Interviewer: What is the target, and where does the binder sit?

Designer: The target is a bacterial tungsten formylmethanofuran dehydrogenase, possibly just one domain of it. A nanobody covers a site made of strands, loops and a short helical stretch. Every structure and binding outcome here is computed rather than measured.

Interviewer: The target sequence is: MAEPAKKLWRIEISEKLCKGCGICVDFCPTNALKMSGTIAAISDLDACTGCQLCDLRCPDFAIQVFPR

The starting nanobody is: QVQLVESGGGLVQAGGSLRLSCAASGRTDSIHVIGWFRQAPGKEREIVGAIKWKYGGTYYADSVRGRVTISRDYAQNTVYLQMNSLKPEDTAVYYCAALLLGYGLRANYEEDYDYWGQGTQVTVSS

In silico complex, binder last:
Amino acid sequence: MAEPAKKLWRIEISEKLCKGCGICVDFCPTNALKMSGTIAAISDLDACTGCQLCDLRCPDFAIQVFPR
Amino acid sequence: QVQLVESGGGLVQAGGSLRLSCAASGRTDSIHVIGWFRQAPGKEREIVGAIKWKYGGTYYADSVRGRVTISRDYAQNTVYLQMNSLKPEDTAVYYCAALLLGYGLRANYEEDYDYWGQGTQVTVSS
Repeated sequence: MAEPAKKLWRIEISEKLCKGCGICVDFCPTNALKMSGTIAAISDLDACTGCQLCDLRCPDFAIQVFPR
Repeated sequence: QVQLVESGGGLVQAGGSLRLSCAASGRTDSIHVIGWFRQAPGKEREIVGAIKWKYGGTYYADSVRGRVTISRDYAQNTVYLQMNSLKPEDTAVYYCAALLLGYGLRANYEEDYDYWGQGTQVTVSS
């Protein structure tokens, strides 16, 4: 049985603006993000549901969610 | 919907300081970002800076970094733009604007803001 088409998301993270606070990683409910060294990075983009908690919570304007 | 009213503009001498206010009303719980923009005579409108409405993170354009501070009083639904070391080139109409949460939106893109104040004039004399 075919599953419904899944919406696809793209996440942009600014290395210039990210200060490495980890808030976006902690609040991501599907673990799409991780810390990589001192900044946030994508861990599993397919897990992203587009909820935008990462953007809402980021104090540095460093992360935004886009439709793909 | 959201209504925004700027205040605090006026005439100030170069080197002086001025604090602008942006009072928000209506469905203020829908706001993600408040941005400050300015438009000088004969120029296109440009971002000055922005603040996350709920959690308080800030962004500043390079042209004003170090001279301006954006803050909020969330309980009063008001955002402030504190400007120091003012120069004649800071003369402009200053606008606050509200960006609601959405996909593919950037705080420095004026076209992504849905609600705008009427503007307040700042004039810096030499």

Numbering runs sequentially along each chain, with no antibody scheme. What touches what?

Designer: The binder's Val33, Ala50, Lys52, Tyr59 and Ala107 surround target Phe61, while its His32, Lys52 and Tyr55 meet the helix at target Asp55, Leu56 and Arg57. CDR3 reaches across target Trp9, Glu12, Gln52 and the strand from Val65 to Pro67.

Interviewer: Give me a call on the first round, glycine 57 to isoleucine, threonine 58 to valine and arginine 106 to tryptophan: keep, cut, or indifferent?

Designer: Cut; predicted binding worsens sharply. Binder Arg106 forms a salt bridge with target Glu12 and rests against Phe66, while binder Gly57 and Thr58 only graze the target. The variant has no reliable placement. Losing the charge pair may hurt, but the three substitutions can't be separated.

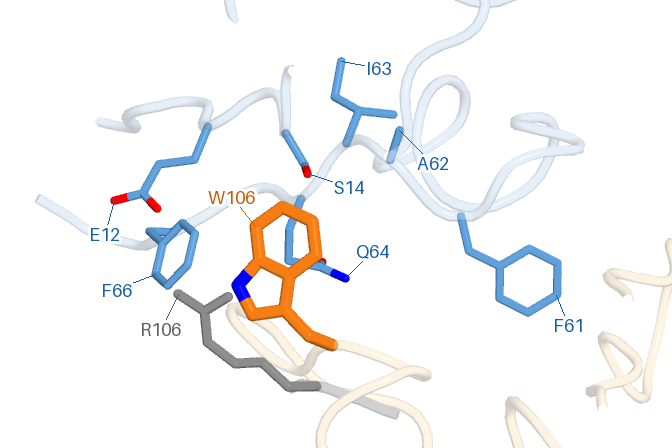
Arginine 106 to tryptophan, with the old side chain gray, the new one orange, and target residues including Glu12 and Phe66 blue. These views use one predicted model apiece and draw its polar contacts as dashes; the text follows the consensus of the predictions, so the two can differ.

Interviewer: Would swapping the parent sequence, our best so far, for the tyrosine 59 to leucine variant improve our hit?

Designer: Yes, a predicted improvement, and Leu59 carries forward. Both side chains lie against target Phe61 from CDR2, so the contacts don't explain the gain. A smaller, purely hydrophobic group may fit beside that ring more comfortably.

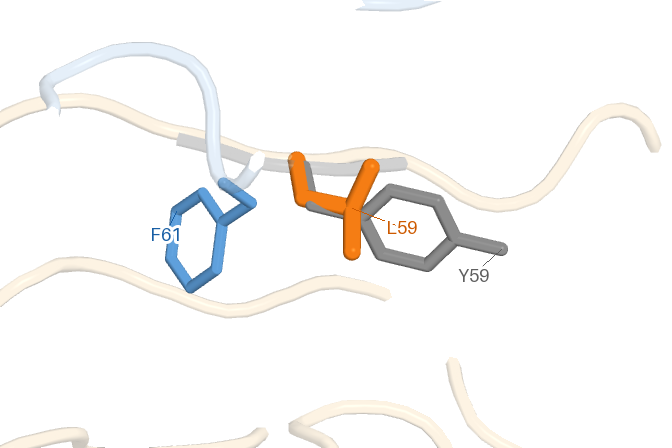
Tyrosine 59 to leucine, beside target Phe61.

Interviewer: Are glycine 57 to lysine, leucine 59 to tryptophan and tyrosine 103 to threonine likely to make the binder stickier?

Designer: No, it is predicted to be far less sticky, with no dependable pose. Binder Tyr103 touches target Trp9, Gly50, Gln52, Val65 and Pro67 and hydrogen-bonds to the Gly50 backbone. Threonine probably can't span that patch, though added bulk at binder positions 57 and 59 could also crowd target Phe61.

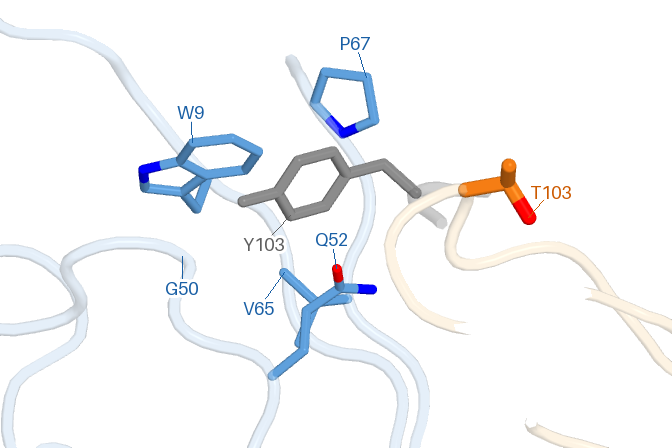
Tyrosine 103 to threonine, overlaid on the parent pose near target Trp9, Gly50 and Gln52.

Interviewer: Keep, cut, or indifferent on tyrosine 103 to leucine alone?

Designer: Cut; computed binding is much worse. Leucine still reaches target Trp9, Gln52 and Val65, but loses Pro67 and Gly50, including the hydrogen bond. This patch seems to need more than hydrophobicity, preferring a long, flat ring with a polar tip.

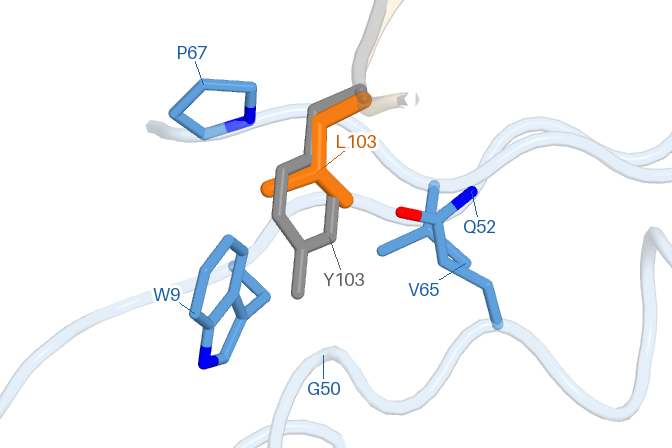
Tyrosine 103 to leucine, with target Trp9, Gly50, Gln52, Val65 and Pro67.

Interviewer: Would isoleucine 51 to leucine, lysine 52 to isoleucine and glycine 102 to alanine improve on the parent sequence?

Designer: No, a large predicted setback, and the binding mode becomes uncertain. Binder Lys52 makes a salt bridge with target Asp55 and hydrogen bonds to the Asp55 and Cys58 backbones, which isoleucine's side chain cannot do. That is a plausible cause, but binder Ile51, marginal at target Phe61, and binder Gly102, whose backbone bonds to target Gln52, change too.

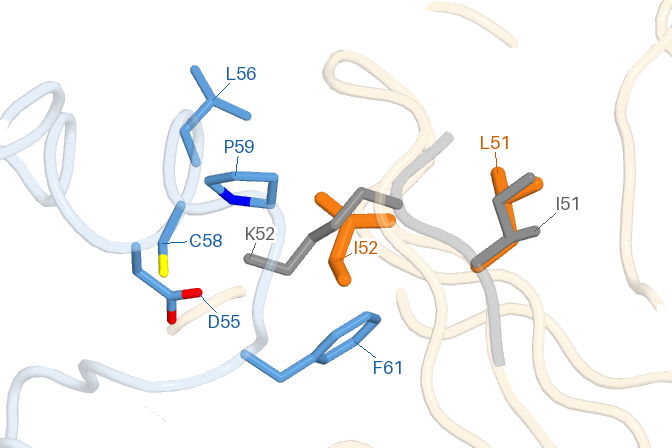
Lysine 52 to isoleucine and isoleucine 51 to leucine, overlaid on the parent pose near target Asp55, Cys58 and Phe61.

Interviewer: Is glycine 104 to tyrosine likely to make the binder stickier?

Designer: No, the prediction is far less sticky. Binder Gly104 pairs backbone to backbone with target Val65. Tyrosine gives that up, contacts target Trp9, Gln52 and Pro67, and bonds to the Gly50 backbone. Meanwhile binder Tyr103 loses that same bond and its contact with target Trp9, and binder Leu101 leaves target Gln52. The tyrosines appear to compete for one patch.

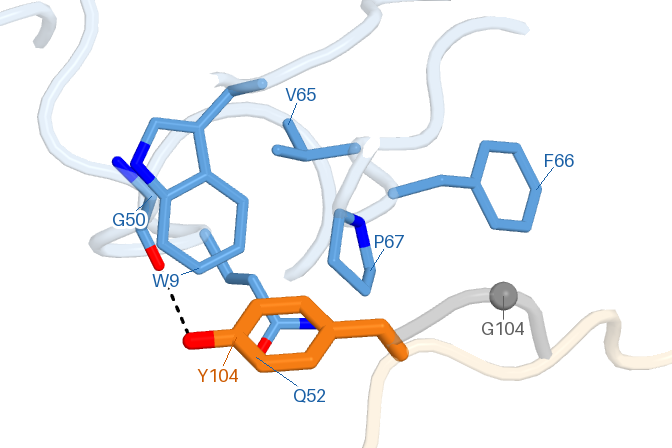
Glycine 104 to tyrosine, with target Trp9, Gly50, Gln52 and Val65 to Pro67.

Interviewer: What's your call on valine 33 to arginine, glycine 56 to asparagine and glycine 104 to serine?

Designer: Cut; modelled binding falls steeply and no trustworthy pose emerges. Binder Val33 sits against target Phe61, where a long, charged arginine may fit poorly. Binder Gly56 skims target Pro59 and binder Gly104 bonds to target Val65, so restricting their backbones could also contribute.

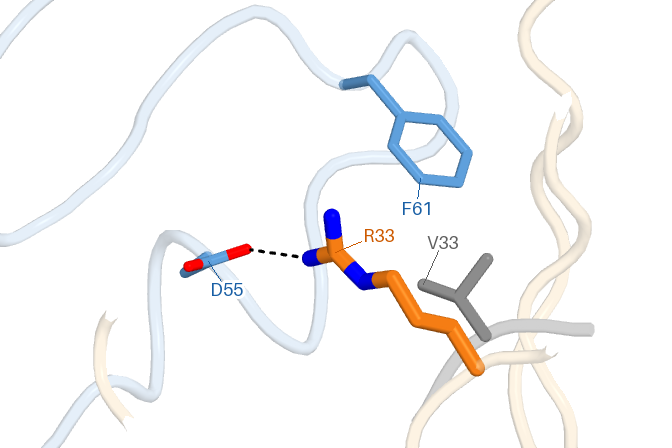
Valine 33 to arginine, near target Asp55 and Phe61.

Interviewer: Would a variant with alanine 50 to lysine, glycine 104 to tyrosine and leucine 105 to arginine improve our hit?

Designer: Yes, a computed improvement, and it becomes the parent sequence. Binder Lys50 keeps the contact with target Phe61. Binder Tyr104 takes over target Trp9 and the Gly50 bond from its neighbour, and also touches target Gln52, Phe66 and Pro67. Binder Arg105 bonds through its backbone to target Gln64, which leucine only brushes, and binder Leu59 now reaches target Leu17.

Since Tyr104 alone does badly, one or both companions apparently make it workable, perhaps by shifting how the loop sits.

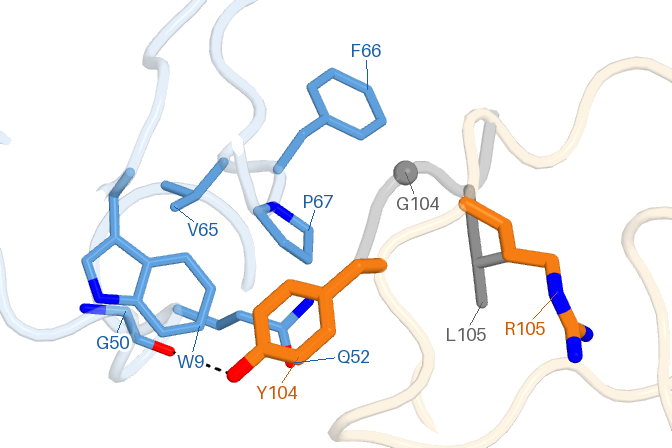
Glycine 104 to tyrosine and leucine 105 to arginine, with target Trp9, Gly50, Gln52 and Phe66.

Interviewer: Should tyrosine 55 to glycine make it stickier?

Designer: No, it is expected to be less sticky. Binder Tyr55 lies against target Leu56 and Arg57 and hydrogen-bonds to Arg57, while glycine hardly reaches the helix. Binder Lys54 picks up target Leu56, but binder Leu59 loses target Leu17. The ring's coverage seems hard to replace.

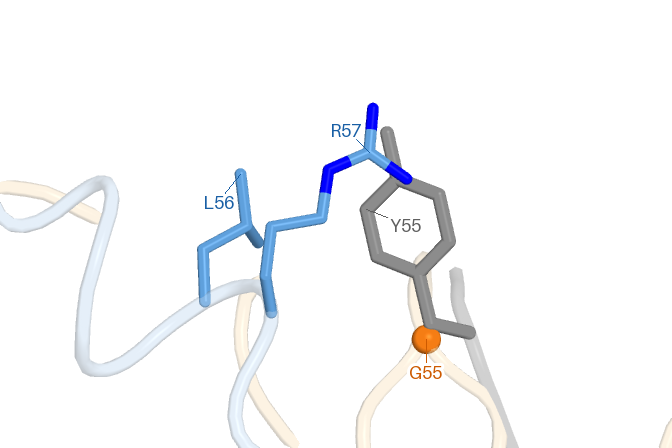
Tyrosine 55 to glycine, beside target Leu56 and Arg57.

Interviewer: Give me a call on lysine 50 to serine, tyrosine 55 to phenylalanine and leucine 59 to phenylalanine.

Designer: Cut; predicted binding is far worse. Binder Ser50 and Phe59 still touch target Phe61, but the contact with target Leu17 goes. Binder Phe55 stays on the helix without the hydrogen bond, and binder Arg106 leaves target Gln64. This round can't tell us which loss matters.

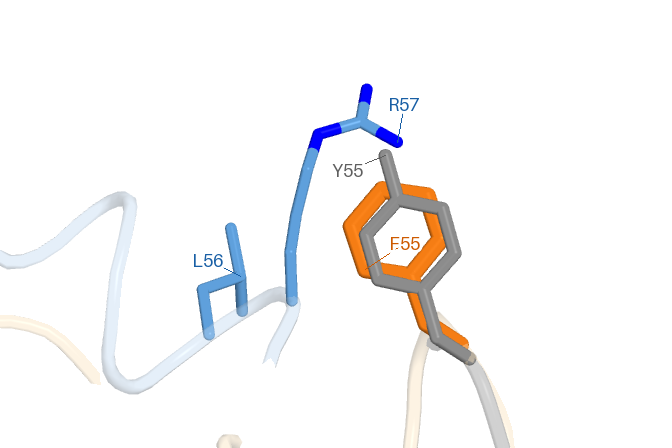
Tyrosine 55 to phenylalanine, beside target Leu56 and Arg57.

Interviewer: Would lysine 50 to arginine, glycine 57 to phenylalanine and tyrosine 104 to lysine improve on the parent sequence?

Designer: No, a major setback in the prediction. Binder Arg50 retains target Phe61, and binder Phe57 gains contacts with target Arg57, Cys58 and Pro59. But binder Lys104 only grazes target Phe66, and binder Arg105 loses its bond to target Gln64. Although binder Tyr103 reclaims its old patch, the new contacts apparently don't make up for the rearrangement.

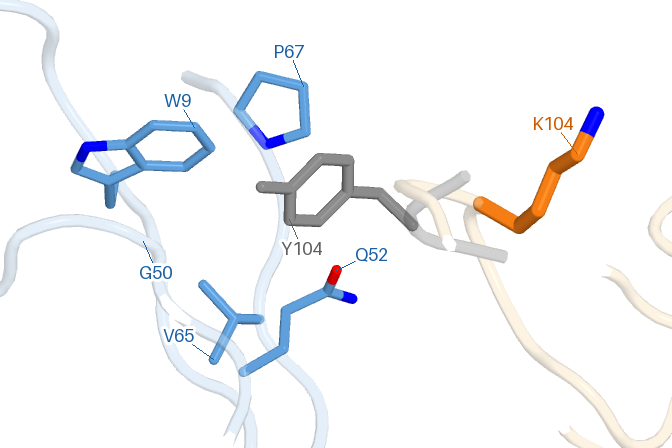
Tyrosine 104 to lysine, with target Trp9, Gly50, Gln52 and Pro67.

Interviewer: Are valine 33 to isoleucine, glycine 102 to histidine and arginine 106 to histidine likely to make it stickier?

Designer: Yes, it is predicted to be stickier, and all three carry forward. Binder Ile33 offers target Phe61 a slightly larger hydrophobic group. Binder His102 keeps the backbone bond to target Gln52, adds a side-chain bond to it and touches target Cys51. Binder His106 stays against target Phe66 and trades the Glu12 salt bridge for a hydrogen bond, removing a positive charge near target Arg10. Any of these could help.

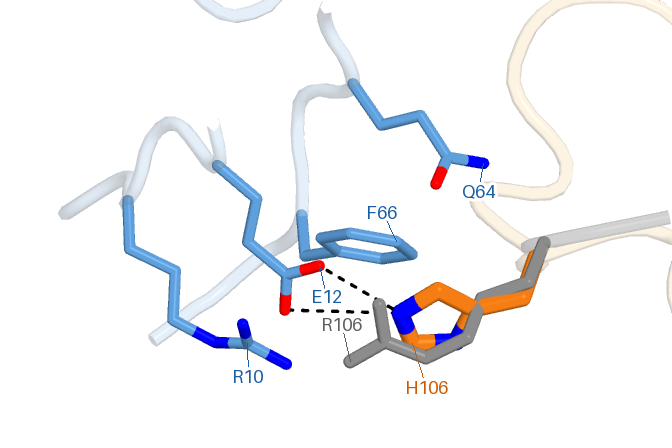
Arginine 106 to histidine, with target Arg10, Glu12, Gln64 and Phe66.

Interviewer: Keep, cut, or indifferent on glutamate 110 to aspartate?

Designer: Indifferent; computed binding is flat, so the parent sequence stands. Neither residue makes lasting contact with the target, and the charge is the same.

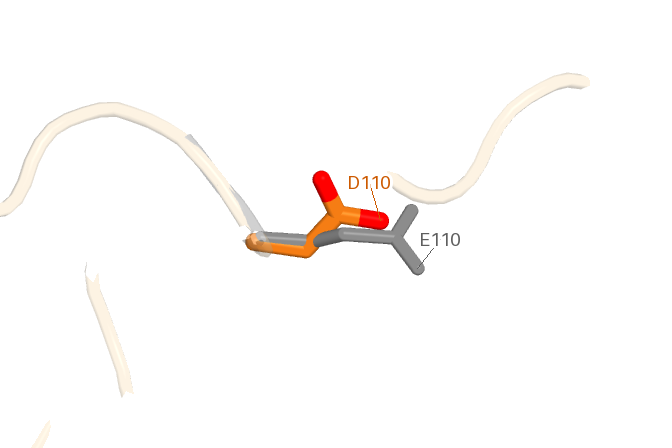
Glutamate 110 to aspartate, with no target residue close enough to draw.

Interviewer: Would tyrosine 55 to phenylalanine on its own improve our hit?

Designer: No, it's a lateral change by prediction, and Tyr55 stays. Phenylalanine covers target Leu56 and Arg57 without the hydrogen bond, so the ring seems to matter more than the hydroxyl. That points to binder Ser50 or Phe59 in the earlier setback, although the parent sequence differs.

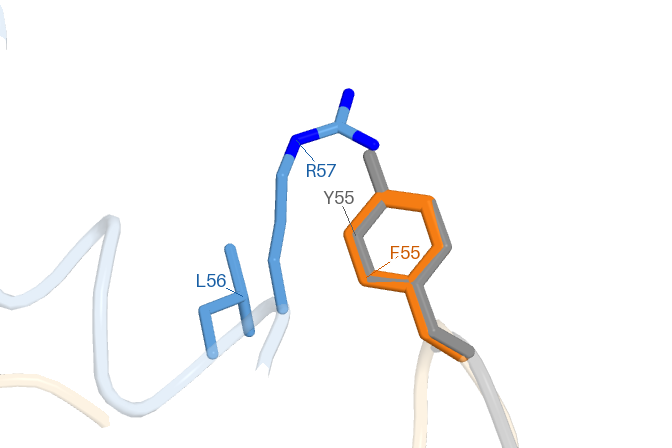
Tyrosine 55 to phenylalanine, with target Leu56 and Arg57.

Interviewer: Is arginine 105 to lysine likely to add stickiness?

Designer: No, modelled binding is about unchanged, and Arg105 stays. The bond to target Gln64 comes from the binder's backbone, and lysine preserves it along with the positive charge.

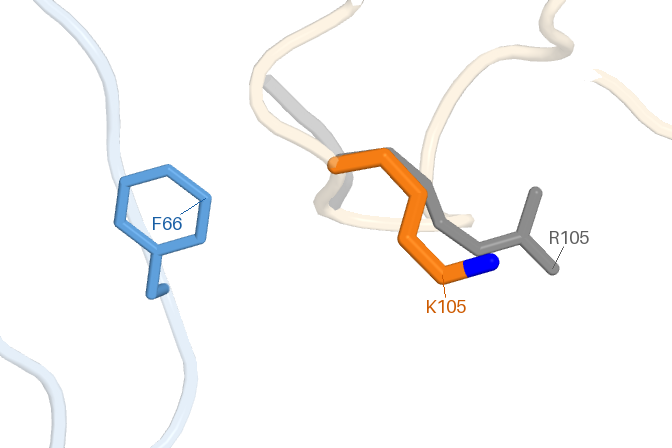
Arginine 105 to lysine, near target Phe66.

Interviewer: What's the call on tyrosine 55 to lysine, threonine 58 to serine and arginine 105 to leucine?

Designer: Cut; predicted binding drops a long way. Binder Lys55 loses target Leu56 and puts a positive charge beside target Arg57. Binder Ser58 remains peripheral, and binder Leu105 keeps the backbone bond to target Gln64. Trading the ring for a repelling charge is the likeliest cause, though it isn't isolated.

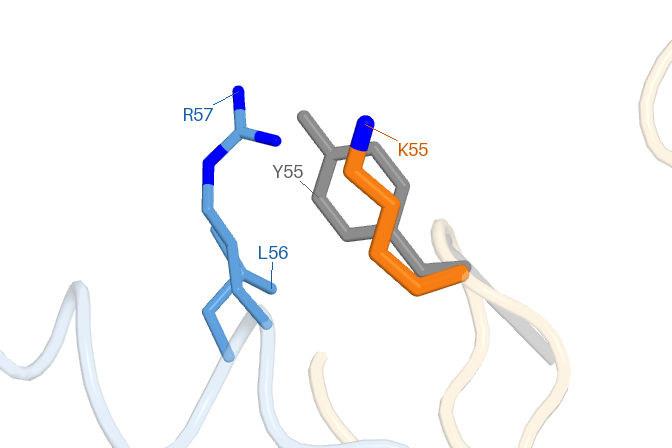
Tyrosine 55 to lysine, beside target Leu56 and Arg57.

Interviewer: Would swapping the parent sequence for the isoleucine 33 to glutamate variant be an improvement?

Designer: No, a large computed setback. Glutamate gives up the hydrophobic contact with target Phe61 and brings a negative charge near target Asp55. The disturbance seems to spread to CDR3: binder His102 loses target Cys51 and its side-chain bond to Gln52, and binder Tyr104 loses its bond to target Gly50.

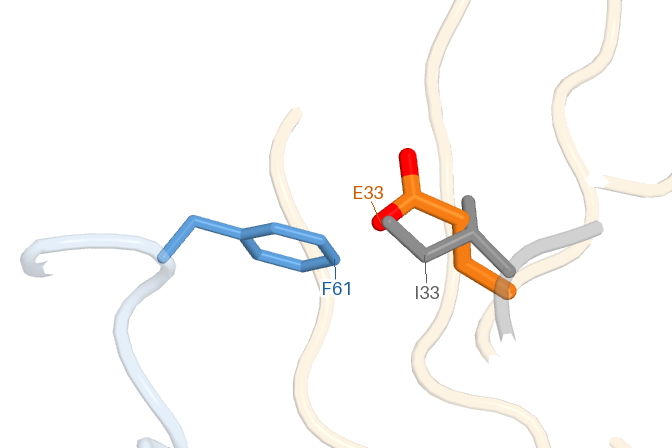
Isoleucine 33 to glutamate, beside target Phe61.

Interviewer: Is lysine 54 to leucine likely to make the binder stickier?

Designer: No, little change is expected, so Lys54 stays. It only brushes target Leu56, and leucine makes no consistent contact, so the added hydrophobicity appears to go unused.

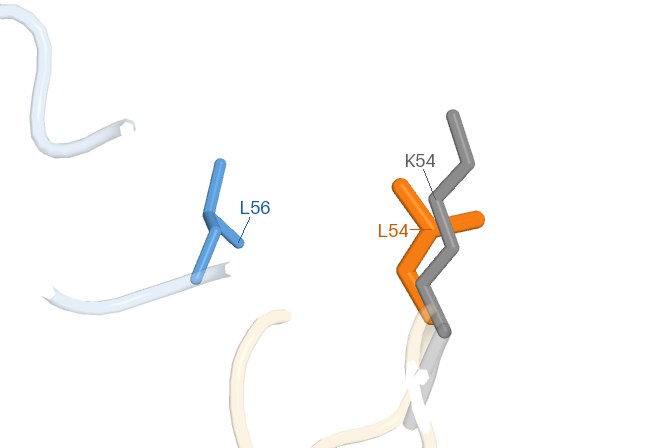
Lysine 54 to leucine, near target Leu56.

Interviewer: Give me a call on lysine 52 to tyrosine, glycine 57 to proline and leucine 101 to isoleucine.

Designer: Cut; modelled binding is much worse, and the binder can't be placed reliably. Tyrosine cannot reproduce the salt bridge from binder Lys52 to target Asp55. Proline may also distort CDR2, and isoleucine may alter the fit against target Gln52, so the cause stays open.

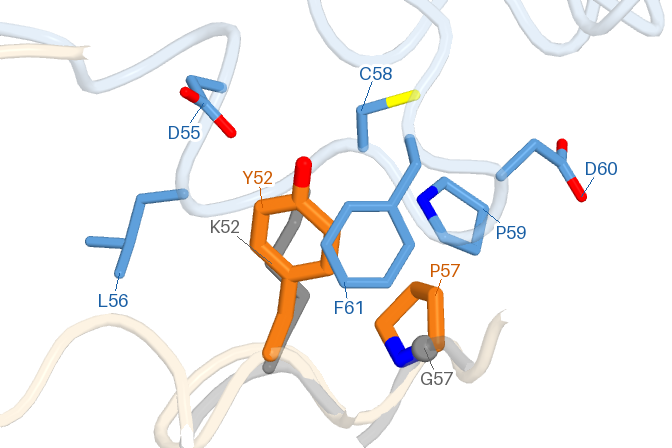
Lysine 52 to tyrosine and glycine 57 to proline, overlaid on the parent pose near target Asp55, Cys58, Pro59 and Phe61.

Interviewer: Which design comes out best overall?

Designer: The one carrying Ile33, Lys50, Leu59, His102, Tyr104, Arg105 and His106. Its predicted binding is far better than the starting nanobody's, and its interface is modelled with confidence.

Its sequence is: QVQLVESGGGLVQAGGSLRLSCAASGRTDSIHIIGWFRQAPGKEREIVGKIKWKYGGTLYADSVRGRVTISRDYAQNTVYLQMNSLKPEDTAVYYCAALLLHYYRHANYEEDYDYWGQGTQVTVSS

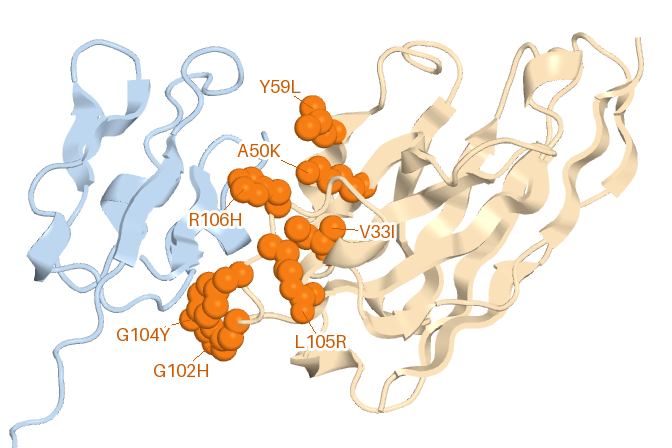
The final complex, with the target pale blue, the binder pale orange, and side chains that differ from the start as orange spheres.

Interviewer: So what does this target want from a binder?

Designer: Around target Phe61, the predictions favor aliphatic side chains at binder positions 33 and 59, alongside Lys50. At the helix, they favor binder His32 and Lys52 engaging target Asp55, though neither is varied alone, and an aromatic ring at binder position 55 over target Leu56 and Arg57.

In CDR3, they favor a tyrosine that covers target Trp9 and Pro67 and bonds to the Gly50 backbone. Binder position 103 can supply it, as can 104 when accompanied by Lys50 and Arg105. The best design also has histidines at 102 and 106, hydrogen-bonding to target Gln52 and Glu12, and a backbone bond from 105 to target Gln64.

The predictions argue against a negative charge at binder position 33, losing the ring at 55, or replacing the tyrosine that holds the target's Trp9 patch. Changes to binder Lys52 or Gly57 also fare badly, though always in combination, while the substitutions at binder positions 54 and 110 make little difference.